Redesigning a minibinder against a phosphate ABC transporter substrate-binding protein

The target is the phosphate ABC transporter substrate-binding protein from Gammaproteobacteria, possibly a single domain of it.

Target sequence: MNVRRFSLLFILFFGLMITPFAQTKGNSLLWAGCGITKKAFMKELASAYTKKTGVQIKLEGGGATRGIRDAVAGKVDIGGTCRMSLPSAQKSELYATLYPVAWDALAIIAYPSNPVNNLSMQQIRAIYTGKITNWKQLGGRDAEIHLYIRRGKISGVGYAIRQYIFKDSGMEFKSSHVVRSSGPLEKACEKDPDAVAITGVSSARKRRVKILKFDGKSPTYENVKNGSYGLYRPLYLVTSPRPSRLVQDFIKFASSRAGRKIIRANNTVPYLDAPKLMAKMLIYGFDVK

Starting binder sequence: MTQKEKDFEYLLELTKIAEQLIEKVNAYAESGVKDDESADKRIEIIENIAKARKLLTIVKKHIEQVKKGTFDPDEVQDDLKKAF

The two are predicted to dock like this:
Amino acid sequence: MNVRRFSLLFILFFGLMITPFAQTKGNSLLWAGCGITKKAFMKELASAYTKKTGVQIKLEGGGATRGIRDAVAGKVDIGGTCRMSLPSAQKSELYATLYPVAWDALAIIAYPSNPVNNLSMQQIRAIYTGKITNWKQLGGRDAEIHLYIRRGKISGVGYAIRQYIFKDSGMEFKSSHVVRSSGPLEKACEKDPDAVAITGVSSARKRRVKILKFDGKSPTYENVKNGSYGLYRPLYLVTSPRPSRLVQDFIKFASSRAGRKIIRANNTVPYLDAPKLMAKMLIYGFDVK
Amino acid sequence: MTQKEKDFEYLLELTKIAEQLIEKVNAYAESGVKDDESADKRIEIIENIAKARKLLTIVKKHIEQVKKGTFDPDEVQDDLKKAF
Repeated sequence: MNVRRFSLLFILFFGLMITPFAQTKGNSLLWAGCGITKKAFMKELASAYTKKTGVQIKLEGGGATRGIRDAVAGKVDIGGTCRMSLPSAQKSELYATLYPVAWDALAIIAYPSNPVNNLSMQQIRAIYTGKITNWKQLGGRDAEIHLYIRRGKISGVGYAIRQYIFKDSGMEFKSSHVVRSSGPLEKACEKDPDAVAITGVSSARKRRVKILKFDGKSPTYENVKNGSYGLYRPLYLVTSPRPSRLVQDFIKFASSRAGRKIIRANNTVPYLDAPKLMAKMLIYGFDVK
Repeated sequence: MTQKEKDFEYLLELTKIAEQLIEKVNAYAESGVKDDESADKRIEIIENIAKARKLLTIVKKHIEQVKKGTFDPDEVQDDLKKAF
């Protein structure tokens, strides 16, 4: 009788020593960010990390600006952003740590049956400034162009368009179709035959939209990876200056062999897979100047 | 040399630290970061990039302050302490 009682206590004691004590309330993370980073890698990385470690990860939206500001303020554990810090817009953004995870690119999207296949830089500028207002001016239908834009000048895509296409962070766009996030913008292009917009290619690939060529180049996986599609940009995870061990472990996973395999399987270029873009973006990227 | 030129030179010295971090990143990238590299080496590359970007963002802010005549080197040090 004592031997059976001792064996049961020993098994229960070993079970308690290896039980999910490490899976208490300290084993959860809150992420907030833009829809582009969520679709590019965060949904898949979070799911795989939870399966591997038991760490629960809640994903919220709110956009690139929230991803930076709530992470640096400690309102969320990790942010996701598709733009650099903008301390001129809010000083606290200066202290955010931006960890590059993947490459994305600005993609021009339209309704699936739109006959226009390519836009030049000059044609995009003309659309955004109201100098081209009808698809027939571009070889398309005789129809008014419905340009969809993000609200404000510091959304991830809205800022990137201003920097890449206009070299002017204050640029005013001529559009009556203003939306608050990339999701509604992309969905408008699924539904409105006359829509055009710019979004991240990692998100656009997951929508029923036409992705146009830009200056004769398609934003394919390979064309982004090798830099022949020129509108490439990094996507980031964001933390406060001194993130917790739990957050640091997730960042390490995202850059690990396993994390990069997940990102590739999601048709997204891992940051470390394109070393020539790494050098170009650090030296000549719009978010460094 | 004008004070504005001296202030720009001070800020450009900070960019040399970022250049050293970038050189380390380029050396890793040229050596071919492999799928079998240790997780510590891969995260070191990412951390160096994050540090370089944050440092260059701080420098860019203070360059604009020099242009505007509002530059304060004590604010540079405060920003560095808060950021790192």

Every structure and every ranking described here was computed by a model, and nothing was measured at the bench.

The first step made three changes to the starting design, which was the incumbent: K54M and T57V on the binder's second helix, and D79M on its third. The variant was a far poorer predicted binder, and the starting design remained the incumbent. Before the changes, the binder's Lys54 hydrogen-bonded to the target's Thr97, Thr57 packed against Pro87, and Asp79 hydrogen-bonded to Tyr95 while resting on Leu94. Afterwards the model could not settle on a way of docking the variant. Methionine cannot replace the polar contacts of lysine or aspartate, which may be part of the reason, but the three changes came together and none can be blamed alone.

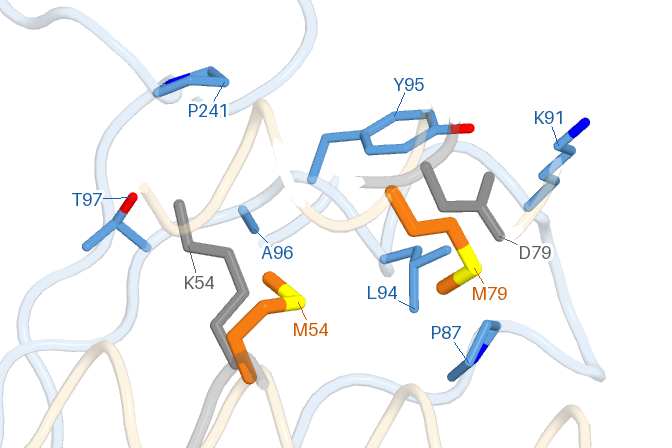
Close-up of K54M and D79M, with the variant laid onto the earlier design's pose; the old side chains are gray, the new ones orange, and target residues including Leu94, Tyr95 and Thr97 blue. The close-ups each come from a single predicted structure, whose polar contacts are dashed; a bond that most other predictions lack is treated as absent in the text.

The second step combined A39Y, I43F and L56V, all on the binder's second helix. This variant ranked higher than the starting design and became the incumbent. Residue 39 had made no steady contact as alanine; as tyrosine it lay against the target's Lys252 and Ser256. At position 43, isoleucine had covered Ile251 and Lys252, and phenylalanine kept both while adding Tyr99. Val56 made only a faint contact with Phe286. The larger aromatic side chains probably covered more of the target, though this step could not divide the credit among the three changes.

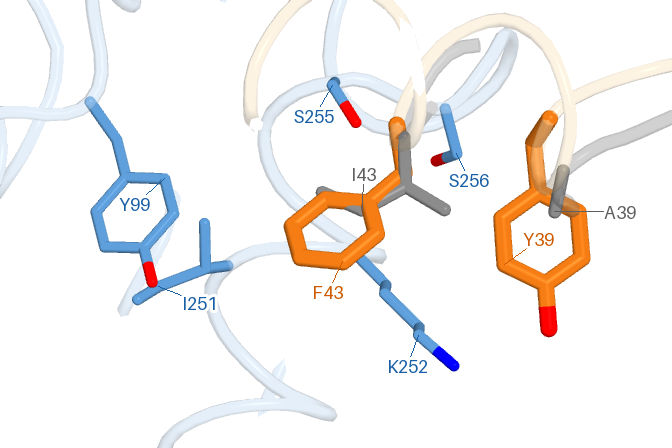
Close-up of I43F and A39Y, with the target's Tyr99, Ile251, Lys252, Ser255 and Ser256.

The third step was a single change, F43I, which put isoleucine back at position 43 while leaving Tyr39 and Val56 in place. Predicted affinity decreased, and the incumbent stood. The binder's Phe43 had touched Tyr99, Ile251 and Lys252 on the target; Ile43 kept only Lys252. Nearby, the binder's Asp35 also stopped packing against Arg257. The likely reason is that isoleucine is smaller and lacks the flat aromatic ring, so it covered less of this patch.

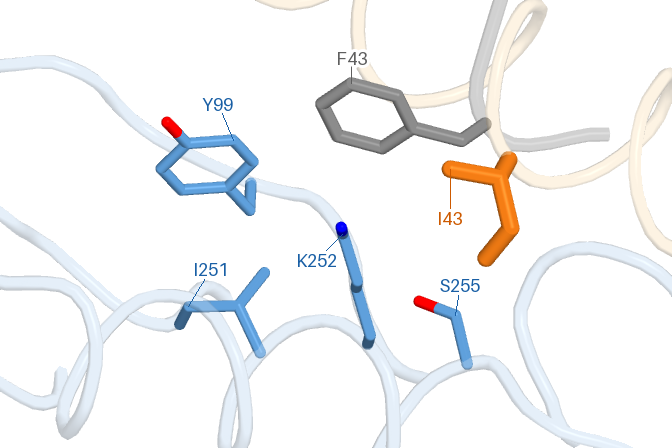
Close-up of F43I, with the target's Tyr99, Ile251, Lys252 and Ser255.

The fourth step was R53L, in the middle of the binder's second helix. The modelled interface came out about level with the incumbent's, so the incumbent was kept. Arg53 had hydrogen-bonded to the target's Tyr236 and packed on Tyr236 and Phe286. Leu53 lost the hydrogen bond but still packed on both rings. A greasy side chain suits two aromatic neighbors, which may have offset the lost polar contact.

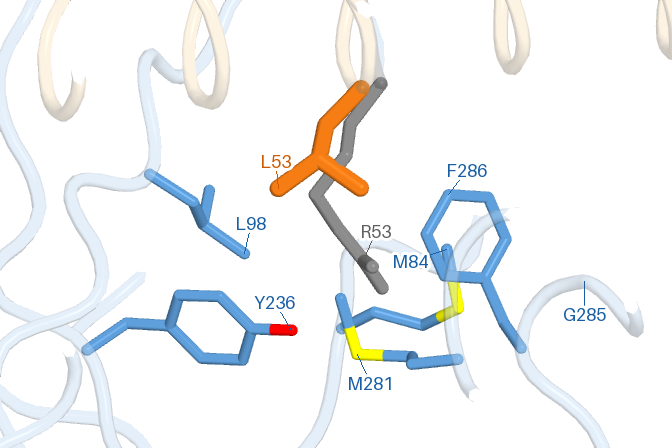
Close-up of R53L, with target residues including Tyr236, Met281 and Phe286.

The fifth step was K61E, further along the same helix. It ranked about the same as the incumbent, which stayed in place. Lys61 had sat close to the target's Lys91, two positive charges near each other. Glu61 removed that repulsion and packed on Pro87. The binder's Asp79 gained a salt bridge with Lys91, but Glu75 lost its own, and Arg53 no longer packed on Tyr236. These gains and losses may roughly have cancelled.

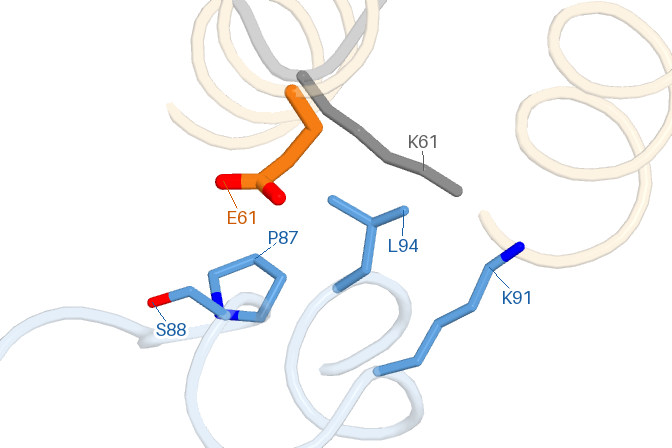
Close-up of K61E, with the target's Pro87, Ser88, Lys91 and Leu94.

The sixth step was I45E, on the second helix of the binder. The variant ranked far lower, and the incumbent was retained. Ile45 had made only light contact with the target's Leu272 and Met278; Glu45 kept a trace of the first and lost the second. Some polar contacts appeared elsewhere, including a salt bridge from the binder's Glu37 to Arg257, yet they did not rescue the prediction. A charged side chain is a poor match for leucine and methionine, which probably contributed, although such light contacts hardly account for so large a drop.

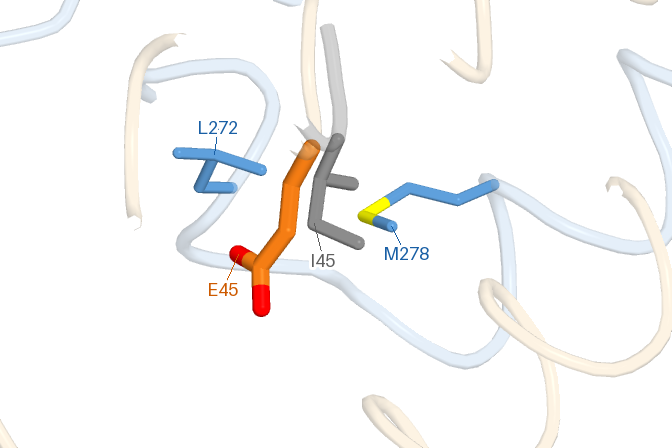
Close-up of I45E, with the target's Leu272 and Met278.

The seventh step made three changes: D36G in a loop, K61R on the second helix and D79S on the third. It was a poorer predicted binder than the incumbent, which carried on. Asp36 had only brushed the target's Arg257, and Gly36 made no steady contact. Arg61 packed on Lys91 and Leu94 but kept a positive charge beside Lys91. Ser79 lost the hydrogen bond to Tyr95 and most of the packing that Asp79 had provided. That loss may have mattered, but the changes were not separated.

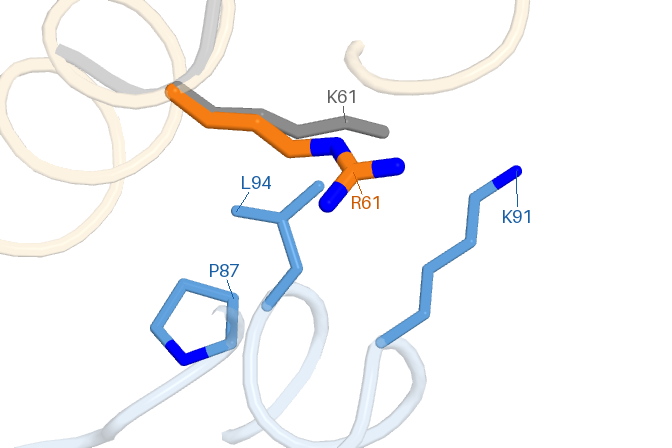
Close-up of K61R, with the old binder laid onto the new pose and the target's Pro87, Lys91 and Leu94 shown.

The eighth step was F43L, back at the position facing Tyr99, Ile251 and Lys252. Predicted affinity decreased sharply, and the incumbent kept its place. Leu43 held on to Lys252 but lost Tyr99 and Ile251, and the binder's Asp35 again stopped packing on Arg257. As with isoleucine, the smaller side chain without a ring probably left the patch less covered. The listed contacts matched those of the isoleucine variant, so they do not explain why leucine fared worse still.

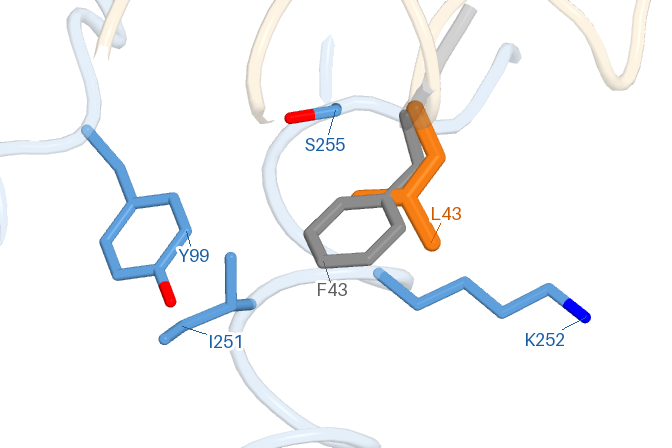
Close-up of F43L, with the target's Tyr99, Ile251, Lys252 and Ser255.

The ninth step was K54E, a single change on the second helix of the binder. The modelled interface deteriorated badly, and the incumbent stayed. Lys54 had packed on the target's Tyr95 and Thr97 and hydrogen-bonded to Thr97. With Glu54, the model again found no docking it could trust. Glutamate reverses the charge, and the methionine of the first step removed it, so this spot may depend on lysine's positive end. With no reliable pose to inspect, that remains a guess.

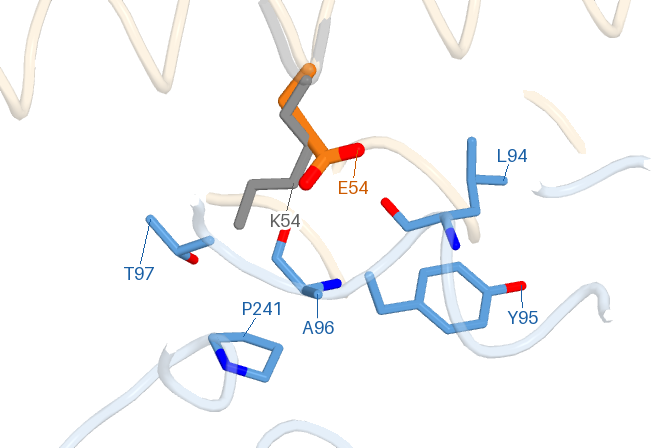
Close-up of K54E, with the variant laid onto the earlier design's pose and target residues including Leu94, Tyr95 and Thr97 shown.

The tenth step was K82R, on the binder's third helix. The two designs were nearly tied in the ranking, and the incumbent was not replaced. Lys82 had packed on the target's Tyr95, and Arg82 did the same, though it also sat near the positive charge of Lys91. Elsewhere, the binder's Arg53 lost its contacts with Tyr236. Both side chains are long and positively charged, which probably explains why so little changed.

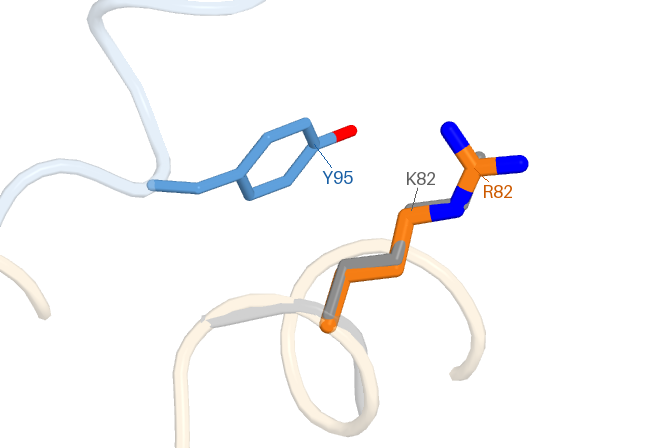
Close-up of K82R, with the target's Tyr95.

The eleventh step was K61F, at the position already tried with glutamate and, in a group, arginine. This variant was a better predicted binder and became the incumbent. Lys61 had offered only a like charge near Lys91. Phe61 packed on the target's Pro87, Lys91 and Leu94, and the binder's Asp79 formed a salt bridge with Lys91. Glutamate had also removed the repulsion without improving the ranking, so the gain probably owed more to the broad, greasy surface of phenylalanine.

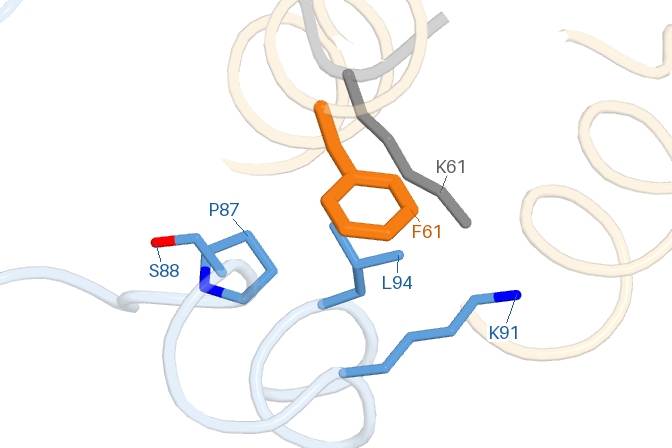
Close-up of K61F, with the target's Pro87, Ser88, Lys91 and Leu94.

The twelfth step was V56L, which restored the starting design's leucine at position 56 of the second helix. The modelled interface improved, and the variant took over as incumbent. Val56 had made no steady contact, whereas Leu56 packed on the target's Phe286. Around it, the binder's Ile49 gained packing on Leu282, and Arg53 gave up Tyr236 for hydrogen bonds to the backbone of Met281 and Leu282. Leucine's extra length probably helped it meet the phenylalanine.

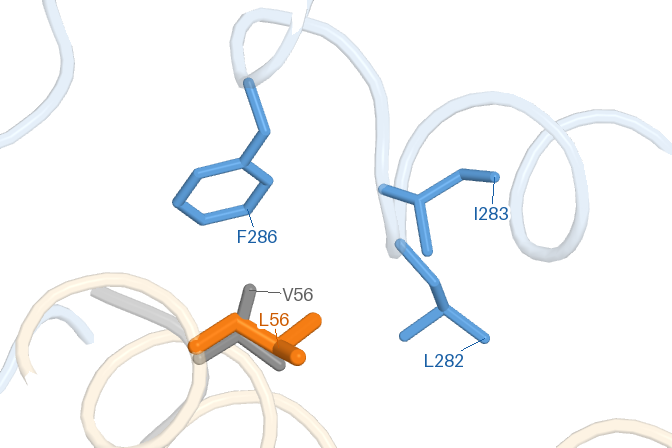
Close-up of V56L, with the target's Leu282, Ile283 and Phe286.

The thirteenth step combined E19K on the first helix with R53L and K68A on the second. It ranked about level with the incumbent, which was kept. Residues 19 and 68 made no steady contact with the target before or after. Arg53 had hydrogen-bonded to the backbone of Met281, Leu282 and Tyr284; Leu53 lost those bonds and packed on Tyr236 and Phe286. As in the fourth step, greasy packing may have made up for the missing hydrogen bonds.

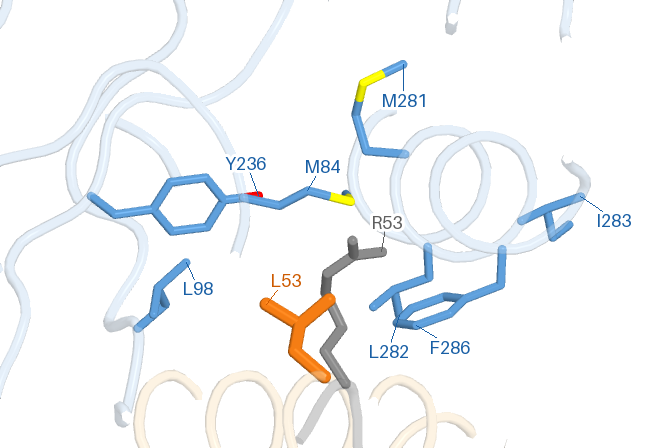
Close-up of R53L, with target residues including Tyr236, Met281, Leu282 and Phe286.

The fourteenth step combined E9L and K24M on the first helix with H62Y on the second. Predicted affinity decreased, and the incumbent remained. None of the three positions touched the target steadily before or after. Some contacts shifted elsewhere: the binder's Ile49 lost its packing on Leu282, and Arg53 lost one backbone hydrogen bond, to Met281. The contacts do not show why these distant changes had that effect.

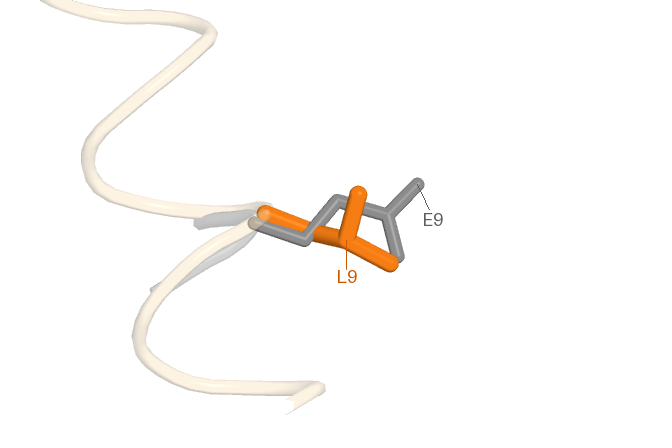
Close-up of E9L, where no target residue is close enough to be drawn.

The overall best was therefore the design from the twelfth step. It differs from the start by A39Y, I43F and K61F, with leucine at position 56 as at the beginning, and it ranked far higher than the starting design.

Final binder sequence: MTQKEKDFEYLLELTKIAEQLIEKVNAYAESGVKDDESYDKRFEIIENIAKARKLLTIVKFHIEQVKKGTFDPDEVQDDLKKAF

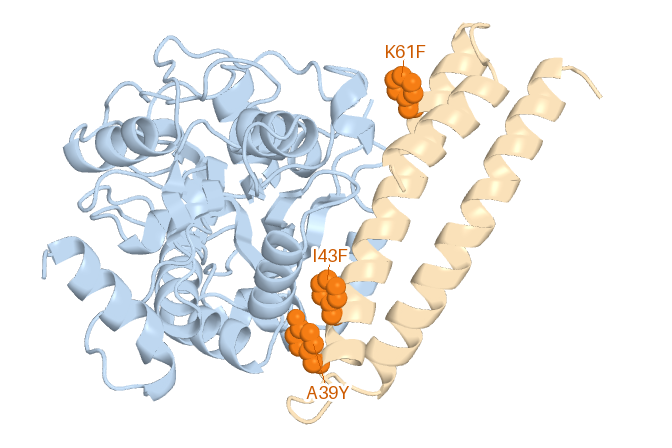
The whole final complex, with the target in pale blue, the binder in pale orange, and the side chains that differ from the start as orange spheres.

What the predictions favor is a second helix that carries most of the interface. Position 43 wants phenylalanine against Tyr99, Ile251 and Lys252; isoleucine and leucine both fell short. Position 61 wants phenylalanine over Pro87, Lys91 and Leu94; glutamate brought no gain, and arginine was tried only in a group that ranked lower. Position 56 favors leucine over valine, facing Phe286. Tyrosine at 39 arrived in a successful group, so its own share is unknown.

Lysine at 54, beside Tyr95 and Thr97, looks worth keeping, since glutamate alone was badly predicted and methionine failed in company. Aspartate at 79 probably deserves the same care, given its contacts with Tyr95 and Lys91, though it was only ever changed alongside other residues. Position 53 accepted arginine or leucine, and position 82 lysine or arginine.

The predictions advise against putting a charge at position 45, near Leu272 and Met278, and against trimming the aromatic ring at 43. They also suggest caution with groups of changes away from the interface, which can lower the ranking for reasons the contacts do not reveal.